Mutating a minibinder against peptide deformylase

The target is peptide deformylase from Alkaliphilus metalliredigens, an enzyme that removes the formyl group from newly made proteins. Its site combines loops, helices and strands, with hydrophobic and acidic side chains close together.

Target sequence: MAIRLIRTDDDPVLRKKSRVVDKIDSRIHTLLDDMIETMYEADGVGLAAPQVGILKQVIVIDVGEGVIELINPEIIKETGSQCDVEGCLSLPGHSGEVERPAIVKVRGLNRQGKMVEIQGTELLARALCHEIDHLNGILFTDKIIKE

Starting binder, 92 residues: SQAAAEYFRRLPEAHRRQFLDVLDVSAEEVLNPSEEVARALLAAVRRRVAEAERTGDWSRAKRAILYAYSWAKRGFPELFEEVKEYLEFLRF

A model of the two together, with the target as the first chain:
Amino acid sequence: MAIRLIRTDDDPVLRKKSRVVDKIDSRIHTLLDDMIETMYEADGVGLAAPQVGILKQVIVIDVGEGVIELINPEIIKETGSQCDVEGCLSLPGHSGEVERPAIVKVRGLNRQGKMVEIQGTELLARALCHEIDHLNGILFTDKIIKE
Amino acid sequence: SQAAAEYFRRLPEAHRRQFLDVLDVSAEEVLNPSEEVARALLAAVRRRVAEAERTGDWSRAKRAILYAYSWAKRGFPELFEEVKEYLEFLRF
């Protein structure tokens, strides 16, 4: 496991679309391990692979309930709405209110290549949406609510 | 409130130890959820945030916020709403 450099601010990698992972091999396992260690070292609750310069559809999340790993995640259902403050490891010093679904269901693969579904509410729903946005080059600052 | 105790039980041992350390509570307290325990968790969150503001080190405060939020989500709505104001210190 190794700490990776978190890309910040206007780094072009943050605006690129991440590629589907076609093969889950030892490189993907190493990426997952490194992302988890990097997330914890930075005291984050989530991290997406483009934030460490890797344009692959891989995210990790831990909102106080243990680590969730998702490969090729896809939101398959959204219900309701919530509005709360977000910040990002890649945008230090920035925060703002963002509207997200109240409940989200996400489908993806675990590190063994098996399909999993995660339903998130509250902080987990927000984290899932935030990290999946990174895979599409979308930053929370694009979605800050203005009065 | 039994859901809050169950959340704590399901945490890995290292995370349970960290929970108790950053929130200044005993396992017995968090396994017997009550409004008194919930108020103690909130007070601990506030102490950790005040420490972080003085020192610039947010590691313990962020952990306290996450654990208190997750515990309170499971049956302590007043604590849950109070802790939500500290979520701005978390990073995704």
């Amino acid at each position: 496991m190794a700490i990776r450099l978190i890309r910040t601010d206007d780094d072009p990698v943050l605006r690129k679309k991440s590629r589907v992972v076609d093969k889950i091999d030892s490189r993907i396992h190493t990426l997952l391990d490194d992302m988890i260690e990097t997330m914890y070292e930075a005291d984050g609750v989530g991290l997406a692979a483009p934030q460490v310069g890797i344009l692959k559809q891989v995210i990790v999340i831990d909102v106080g309930e243990g680590v969730i790993e998702l490969i090729n995640p896809e939101i398959i259902k959204e219900t309701g709405s919530q509005c709360d403050v977000e910040g990002c490891l890649s945008l230090p010093g920035h925060s703002g209110e963002v509207e997200r679904p109240a409940i989200v269901k996400v489908r993806g693969l675990n590190r063994q290549g098996k399909m999993v579904e995660i339903q998130g509410t509250e902080l987990l729903a927000r984290a899932l949406c935030h990290e999946i946005d990174h895979l599409n080059g979308i930053l929370f600052t694009d979605k800050i609510i203005k009065e | 409130s039994q859901a809050a105790a169950e959340y704590f039980r399901r945490l890995p041992e290292a995370h349970r130890r960290q929970f108790l350390d950053v929130l200044d509570v005993s396992a017995e307290e968090v396994l017997n959820p009550s409004e008194e325990v919930a108020r103690a968790l909130l007070a601990a969150v506030r102490r950790r945030v005040a420490e972080a503001e003085r020192t610039g080190d947010w590691s313990r405060a962020k952990r306290a916020i996450l654990y208190a939020y997750s515990w309170a989500k499971r049956g302590f709505p007043e604590l849950f709403e109070e802790v939500k104001e500290y979520l701005e210190f978390l990073r995704f």

All structures and effects on binding are computed with a model rather than measured. Each trial mutates the template, the best design so far, which changes only where stated. Residues belong to the binder unless marked as the target's.

1. Problem: E88, in helix 6, rests against target V85. What does E88R do? Solution: It is predicted to bind more tightly and becomes the template. Arginine keeps the contact, while K84 gains a salt bridge to target E122. Removing a nearby negative charge may free that lysine to reach the target.

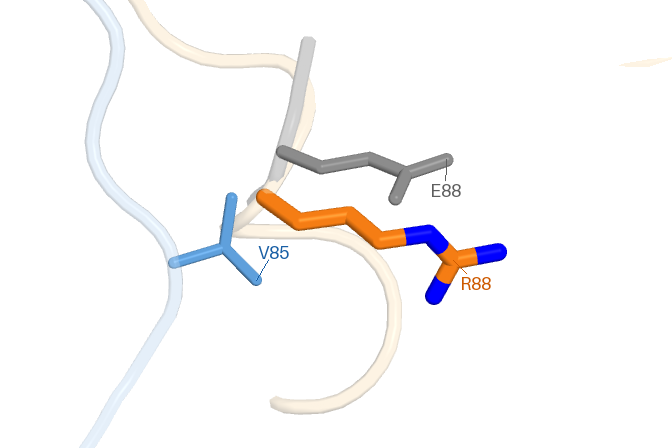
E88R beside target V85, with the old side chain gray, the new one orange and the target's residues blue. In every panel, a dashed line is a polar contact in that particular model; the discussion ignores those that don't recur across predictions.

2. Problem: Loop residue R74 forms a salt bridge with target E65. Terminal F92 nestles among target V45, E86, L123, R126, A127 and H130, its backbone hydrogen-bonded to target G87 and L89. How does R74K/F92S fare? Solution: Predicted affinity is far lower. K74 has no steady partner. S92 retains only target G87 and H130, adding a backbone bond to target Q51. Emptying the pocket probably hurts, though the mutations are not separated.

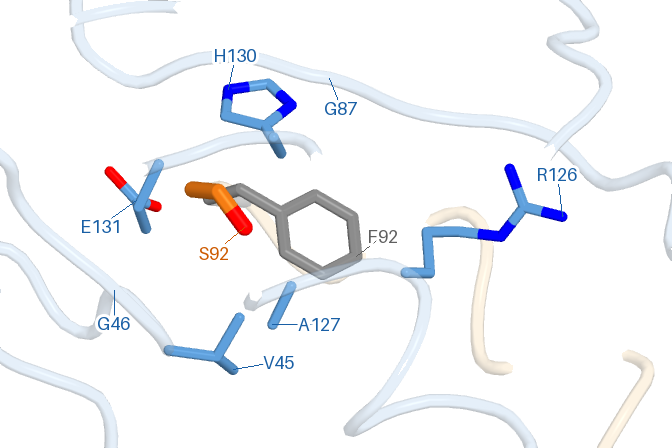
F92S among target V45, G87, R126, A127 and H130.

3. Problem: R88 lies against target V85. What follows from R88Y? Solution: The variant is predicted to bind more weakly. Tyrosine keeps that contact, but K84 loses its bridge to target E122, suggesting that charge matters here beyond packing.

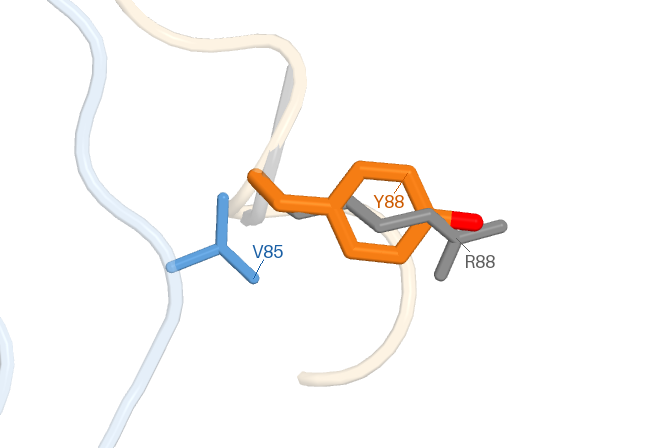
R88Y beside target V85.

4. Problem: In helix 5, S70 hydrogen-bonds to the backbone of target V63 and touches target G64; A72 has no lasting target contact. What about S70N/A72V? Solution: The pair is expected to enhance affinity and joins the template. N70 keeps the bond and V72 stays off the target. Target E122 gains a salt bridge with K73 while losing F80 and K84. The helix may settle differently, but neither mutation can be credited alone.

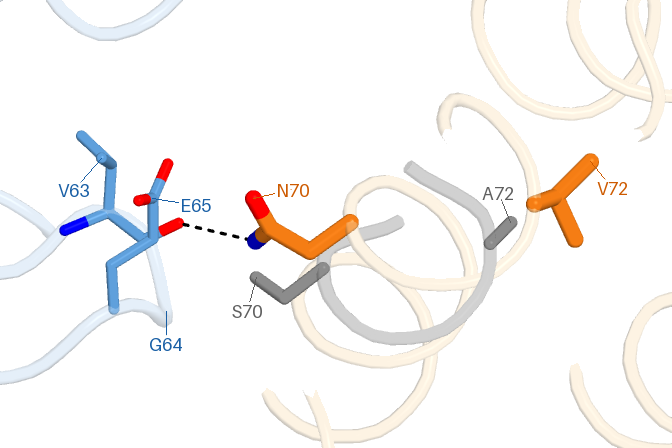
S70N/A72V with target V63, G64 and E65.

5. Problem: In helix 6, F80 grazes target E122, and L87 grazes target D84 and L123. Does F80Y/L87H matter? Solution: It is predicted to be neutral. Y80 remains peripheral and H87 settles against target L123. Elsewhere, target D43 loses its bond with S59 and has the like-charged D57 nearby, possibly offsetting the added packing.

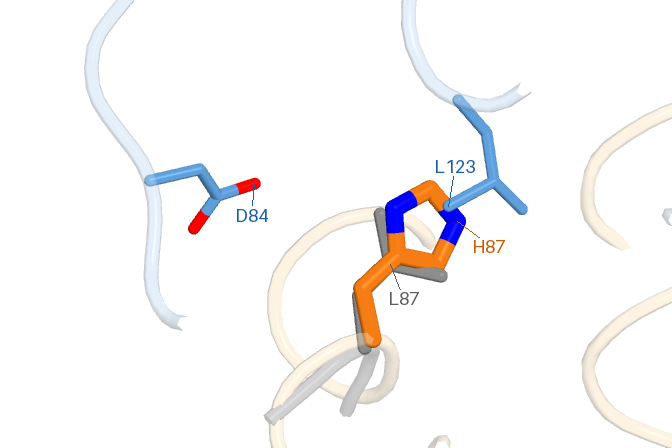
L87H beside target D84 and L123.

6. Problem: H15, in helix 2, brushes target Y40 and D62; L66, in helix 5, sits against target V45 and V63. What does H15K/L66F do? Solution: Predicted affinity is about the same. K15 meets target Y40, F66 additionally reaches target D62 and G64, and R63 bridges to target D43. Y7 and Y69 lose hydrogen bonds to the target's backbone, so gains and losses may cancel.

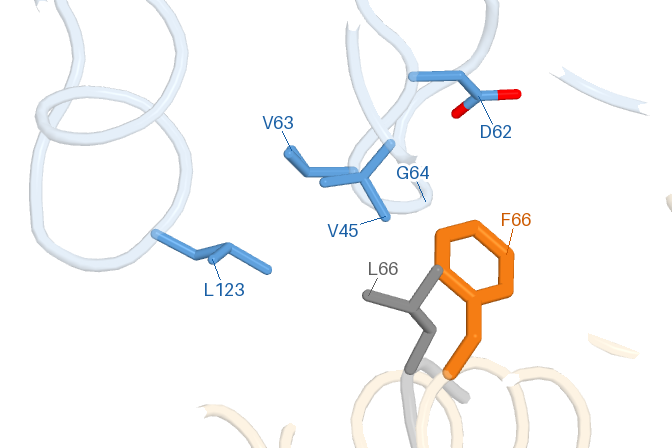
L66F with target V45, D62, V63 and G64.

7. Problem: Loop residue L11 scarcely reaches target G64, and S59, in helix 5, hydrogen-bonds to target D43. How does L11Q/S59N fare? Solution: It is predicted to be deleterious. Both contacts persist, although Y7 slips off target E65. The contacts neither explain the result well nor single out one mutation.

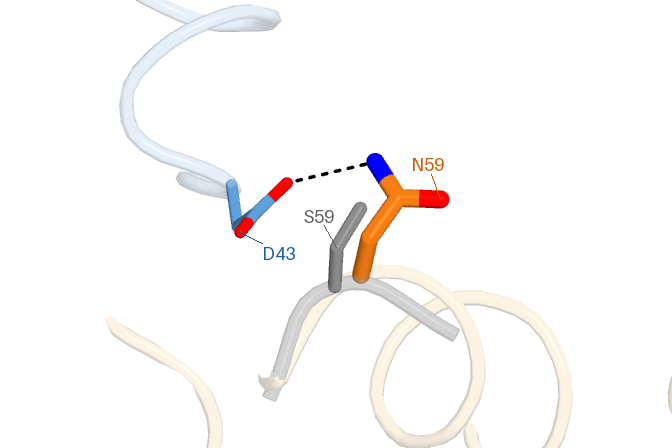
S59N beside target D43.

8. Problem: R74 pairs with target E65. What does the charge reversal R74D do? Solution: It is predicted to be harmless. The bridge disappears, as do those links joining K73 to target E122 and S59 to target D43. The contacts leave this tolerance unexplained.

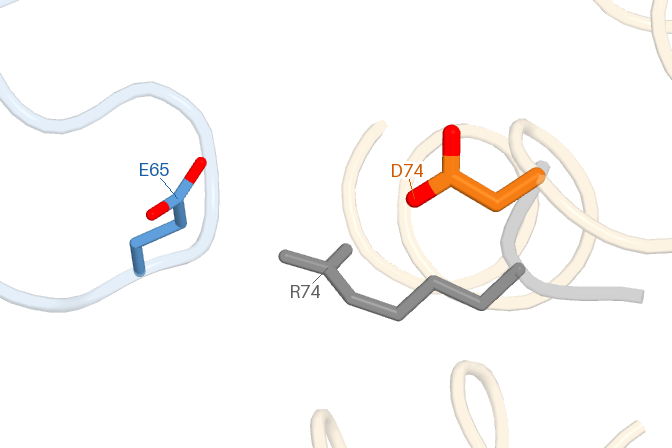
R74D with target E65.

9. Problem: L87 lies just within reach of target D84 and L123. What about L87R? Solution: The variant is predicted to bind about as tightly. Arginine packs against both and forms a salt bridge with the aspartate. Losses elsewhere, including the backbone bond between F92 and target L89, may offset this.

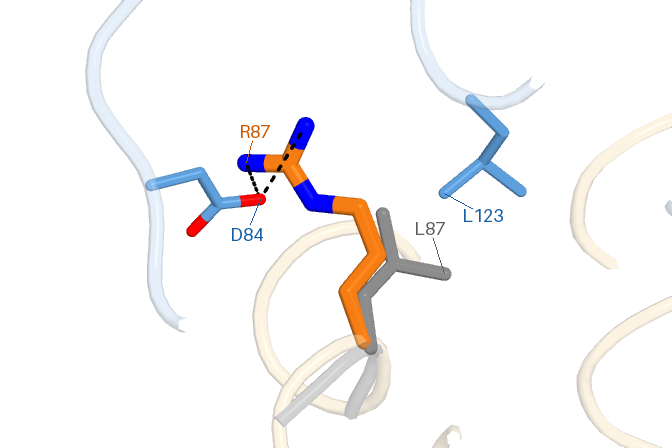
L87R beside target D84 and L123.

10. Problem: L66 rests on target V45 and V63. What follows from L66W? Solution: It is expected to reduce affinity greatly. Tryptophan hydrogen-bonds to the backbone of target D62 and V63 but leaves target V45, while L90 loses target L123. Leucine and phenylalanine both reach target V45, so the larger indole probably fits poorly despite its new bonds.

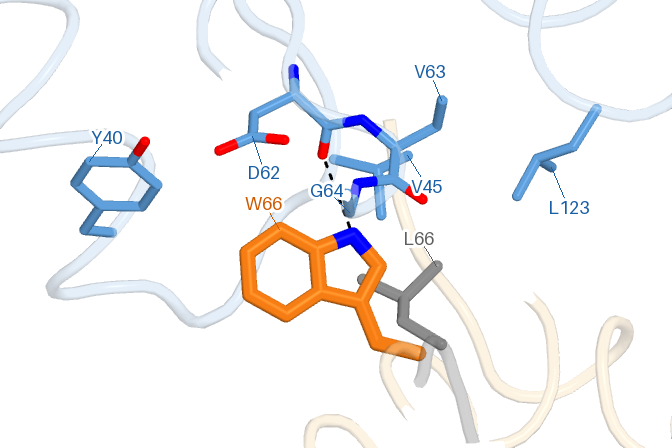
L66W with target V45, D62, V63 and L123.

11. Problem: F80 only skims target E122. What does F80V do? Solution: Predicted affinity is essentially unchanged. Valine makes no steady target contact, and polar links elsewhere are both gained and lost. The phenyl ring apparently contributes little.

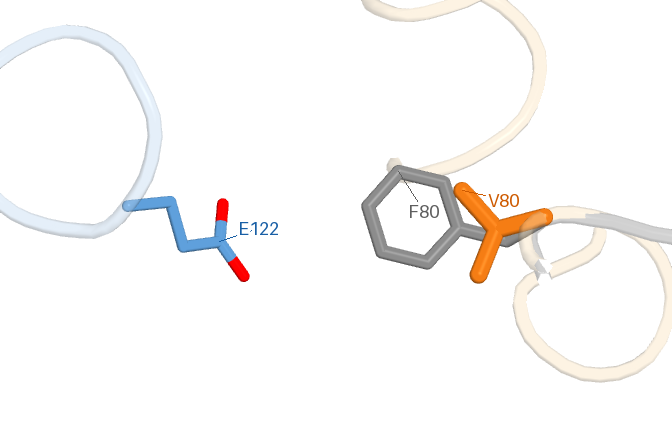
F80V with target E122.

12. Problem: Y69, in helix 5, hydrogen-bonds to target E122 and the backbone of target L123, also packing against that leucine. How does Y69H fare? Solution: It is predicted to be harmful. Histidine keeps the packing but neither bond, probably because it is too short. F92 also loses its bond to target L89.

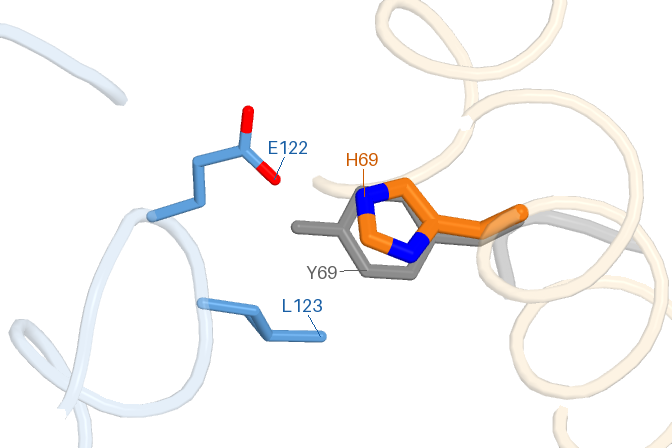
Y69H beside target E122 and L123.

13. Problem: R91, in the tail, bonds backbone to backbone with target V45 and lies along target G87, C88 and L89. Does R91I matter? Solution: The mutation is predicted to be neutral. Isoleucine preserves all these contacts, suggesting that backbone placement and packing count for more than charge here.

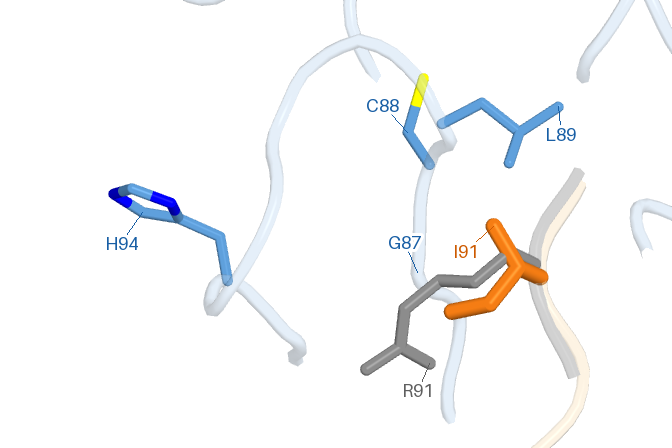
R91I with target G87, C88 and L89.

14. Problem: F92 fills the pocket that includes target V45, L123 and H130. What about F92Y? Solution: Little change in affinity is expected. Tyrosine reproduces the packing and backbone bonds, so the shared ring seems to do the work.

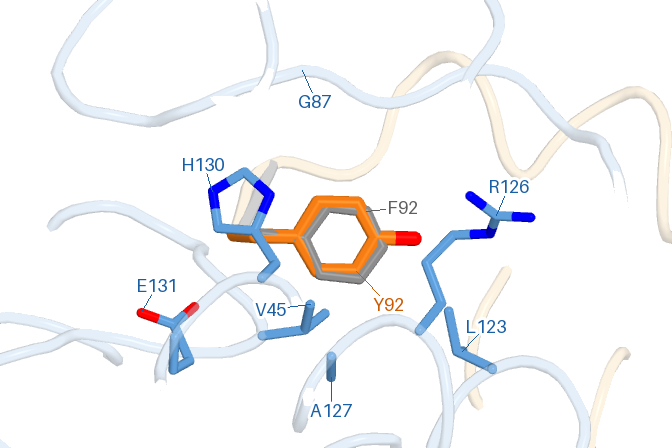
F92Y among target V45, L123, R126, A127 and H130.

15. Problem: R74 bridges to target E65. What does R74L do? Solution: Predicted affinity is lower. Leucine has no steady target contact, but neither does the tolerated aspartate, so the lost bridge is an insufficient explanation. This loop may prefer a polar residue.

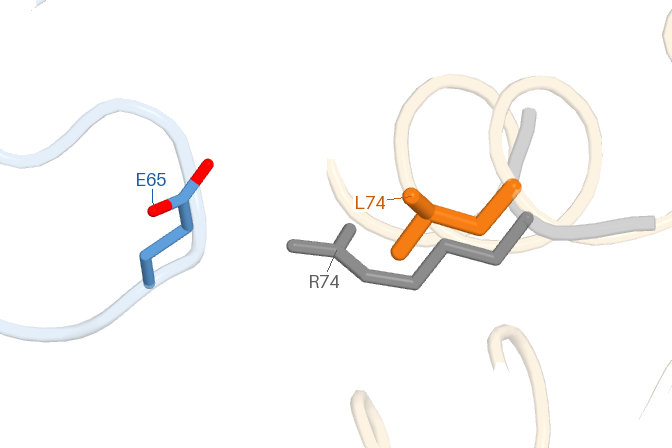
R74L with target E65.

16. Problem: F80 makes only glancing contact with target E122. What follows from F80H? Solution: It is predicted to be beneficial and becomes the template. Histidine hydrogen-bonds to target E122, which phenylalanine, tyrosine and valine do not. This plausibly outweighs losing the K73 bridge to that glutamate and the Y69 bond to target L123.

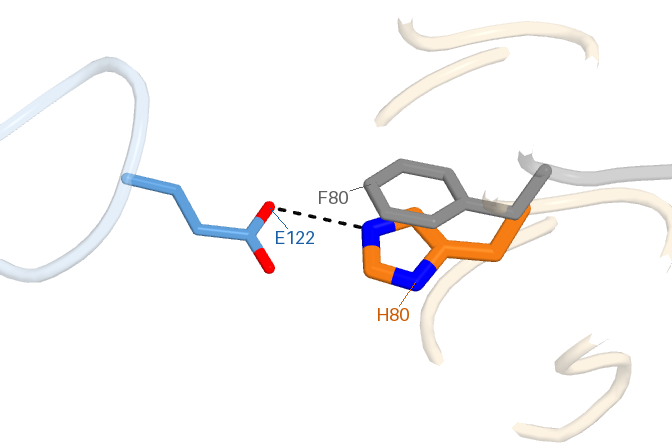
F80H beside target E122.

The best design carries S70N/A72V/F80H/E88R. It is predicted to bind far more tightly than the start, with a confidently modelled interface.

Final sequence: SQAAAEYFRRLPEAHRRQFLDVLDVSAEEVLNPSEEVARALLAAVRRRVAEAERTGDWSRAKRAILYAYNWVKRGFPELHEEVKEYLRFLRF

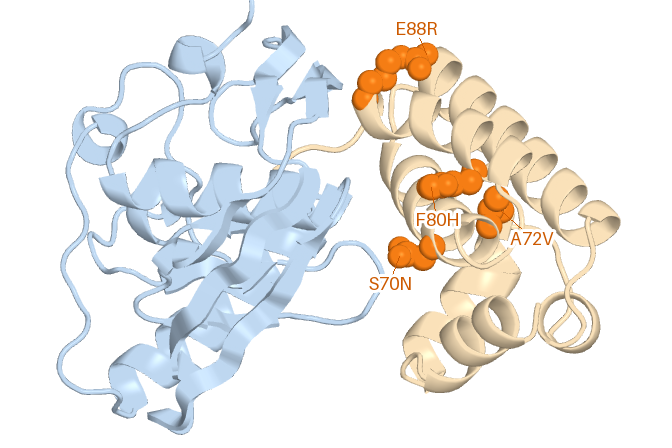
The final complex, with the target pale blue, the binder pale orange and the side chains that differ from the start as orange spheres.

The predictions favor an interface carried by the binder's tail and helix 5. The tail pairs its backbone with target V45, G87 and L89 and supplies phenylalanine or tyrosine at 92. Helix 5 is well served by leucine at 66 against target V45 and V63, tyrosine at 69 reaching target E122, and N70 together with V72. Around these, the predictions favor histidine at 80 to bond with target E122, arginine at 88 and probably a polar residue at 74, while 87 and 91 tolerate the changes tried.

They argue against tryptophan at 66, histidine at 69, leucine at 74, tyrosine at 88, the L11Q/S59N pair and, probably, a small residue at 92. An added salt bridge or hydrogen bond need not raise predicted affinity when it costs existing contacts.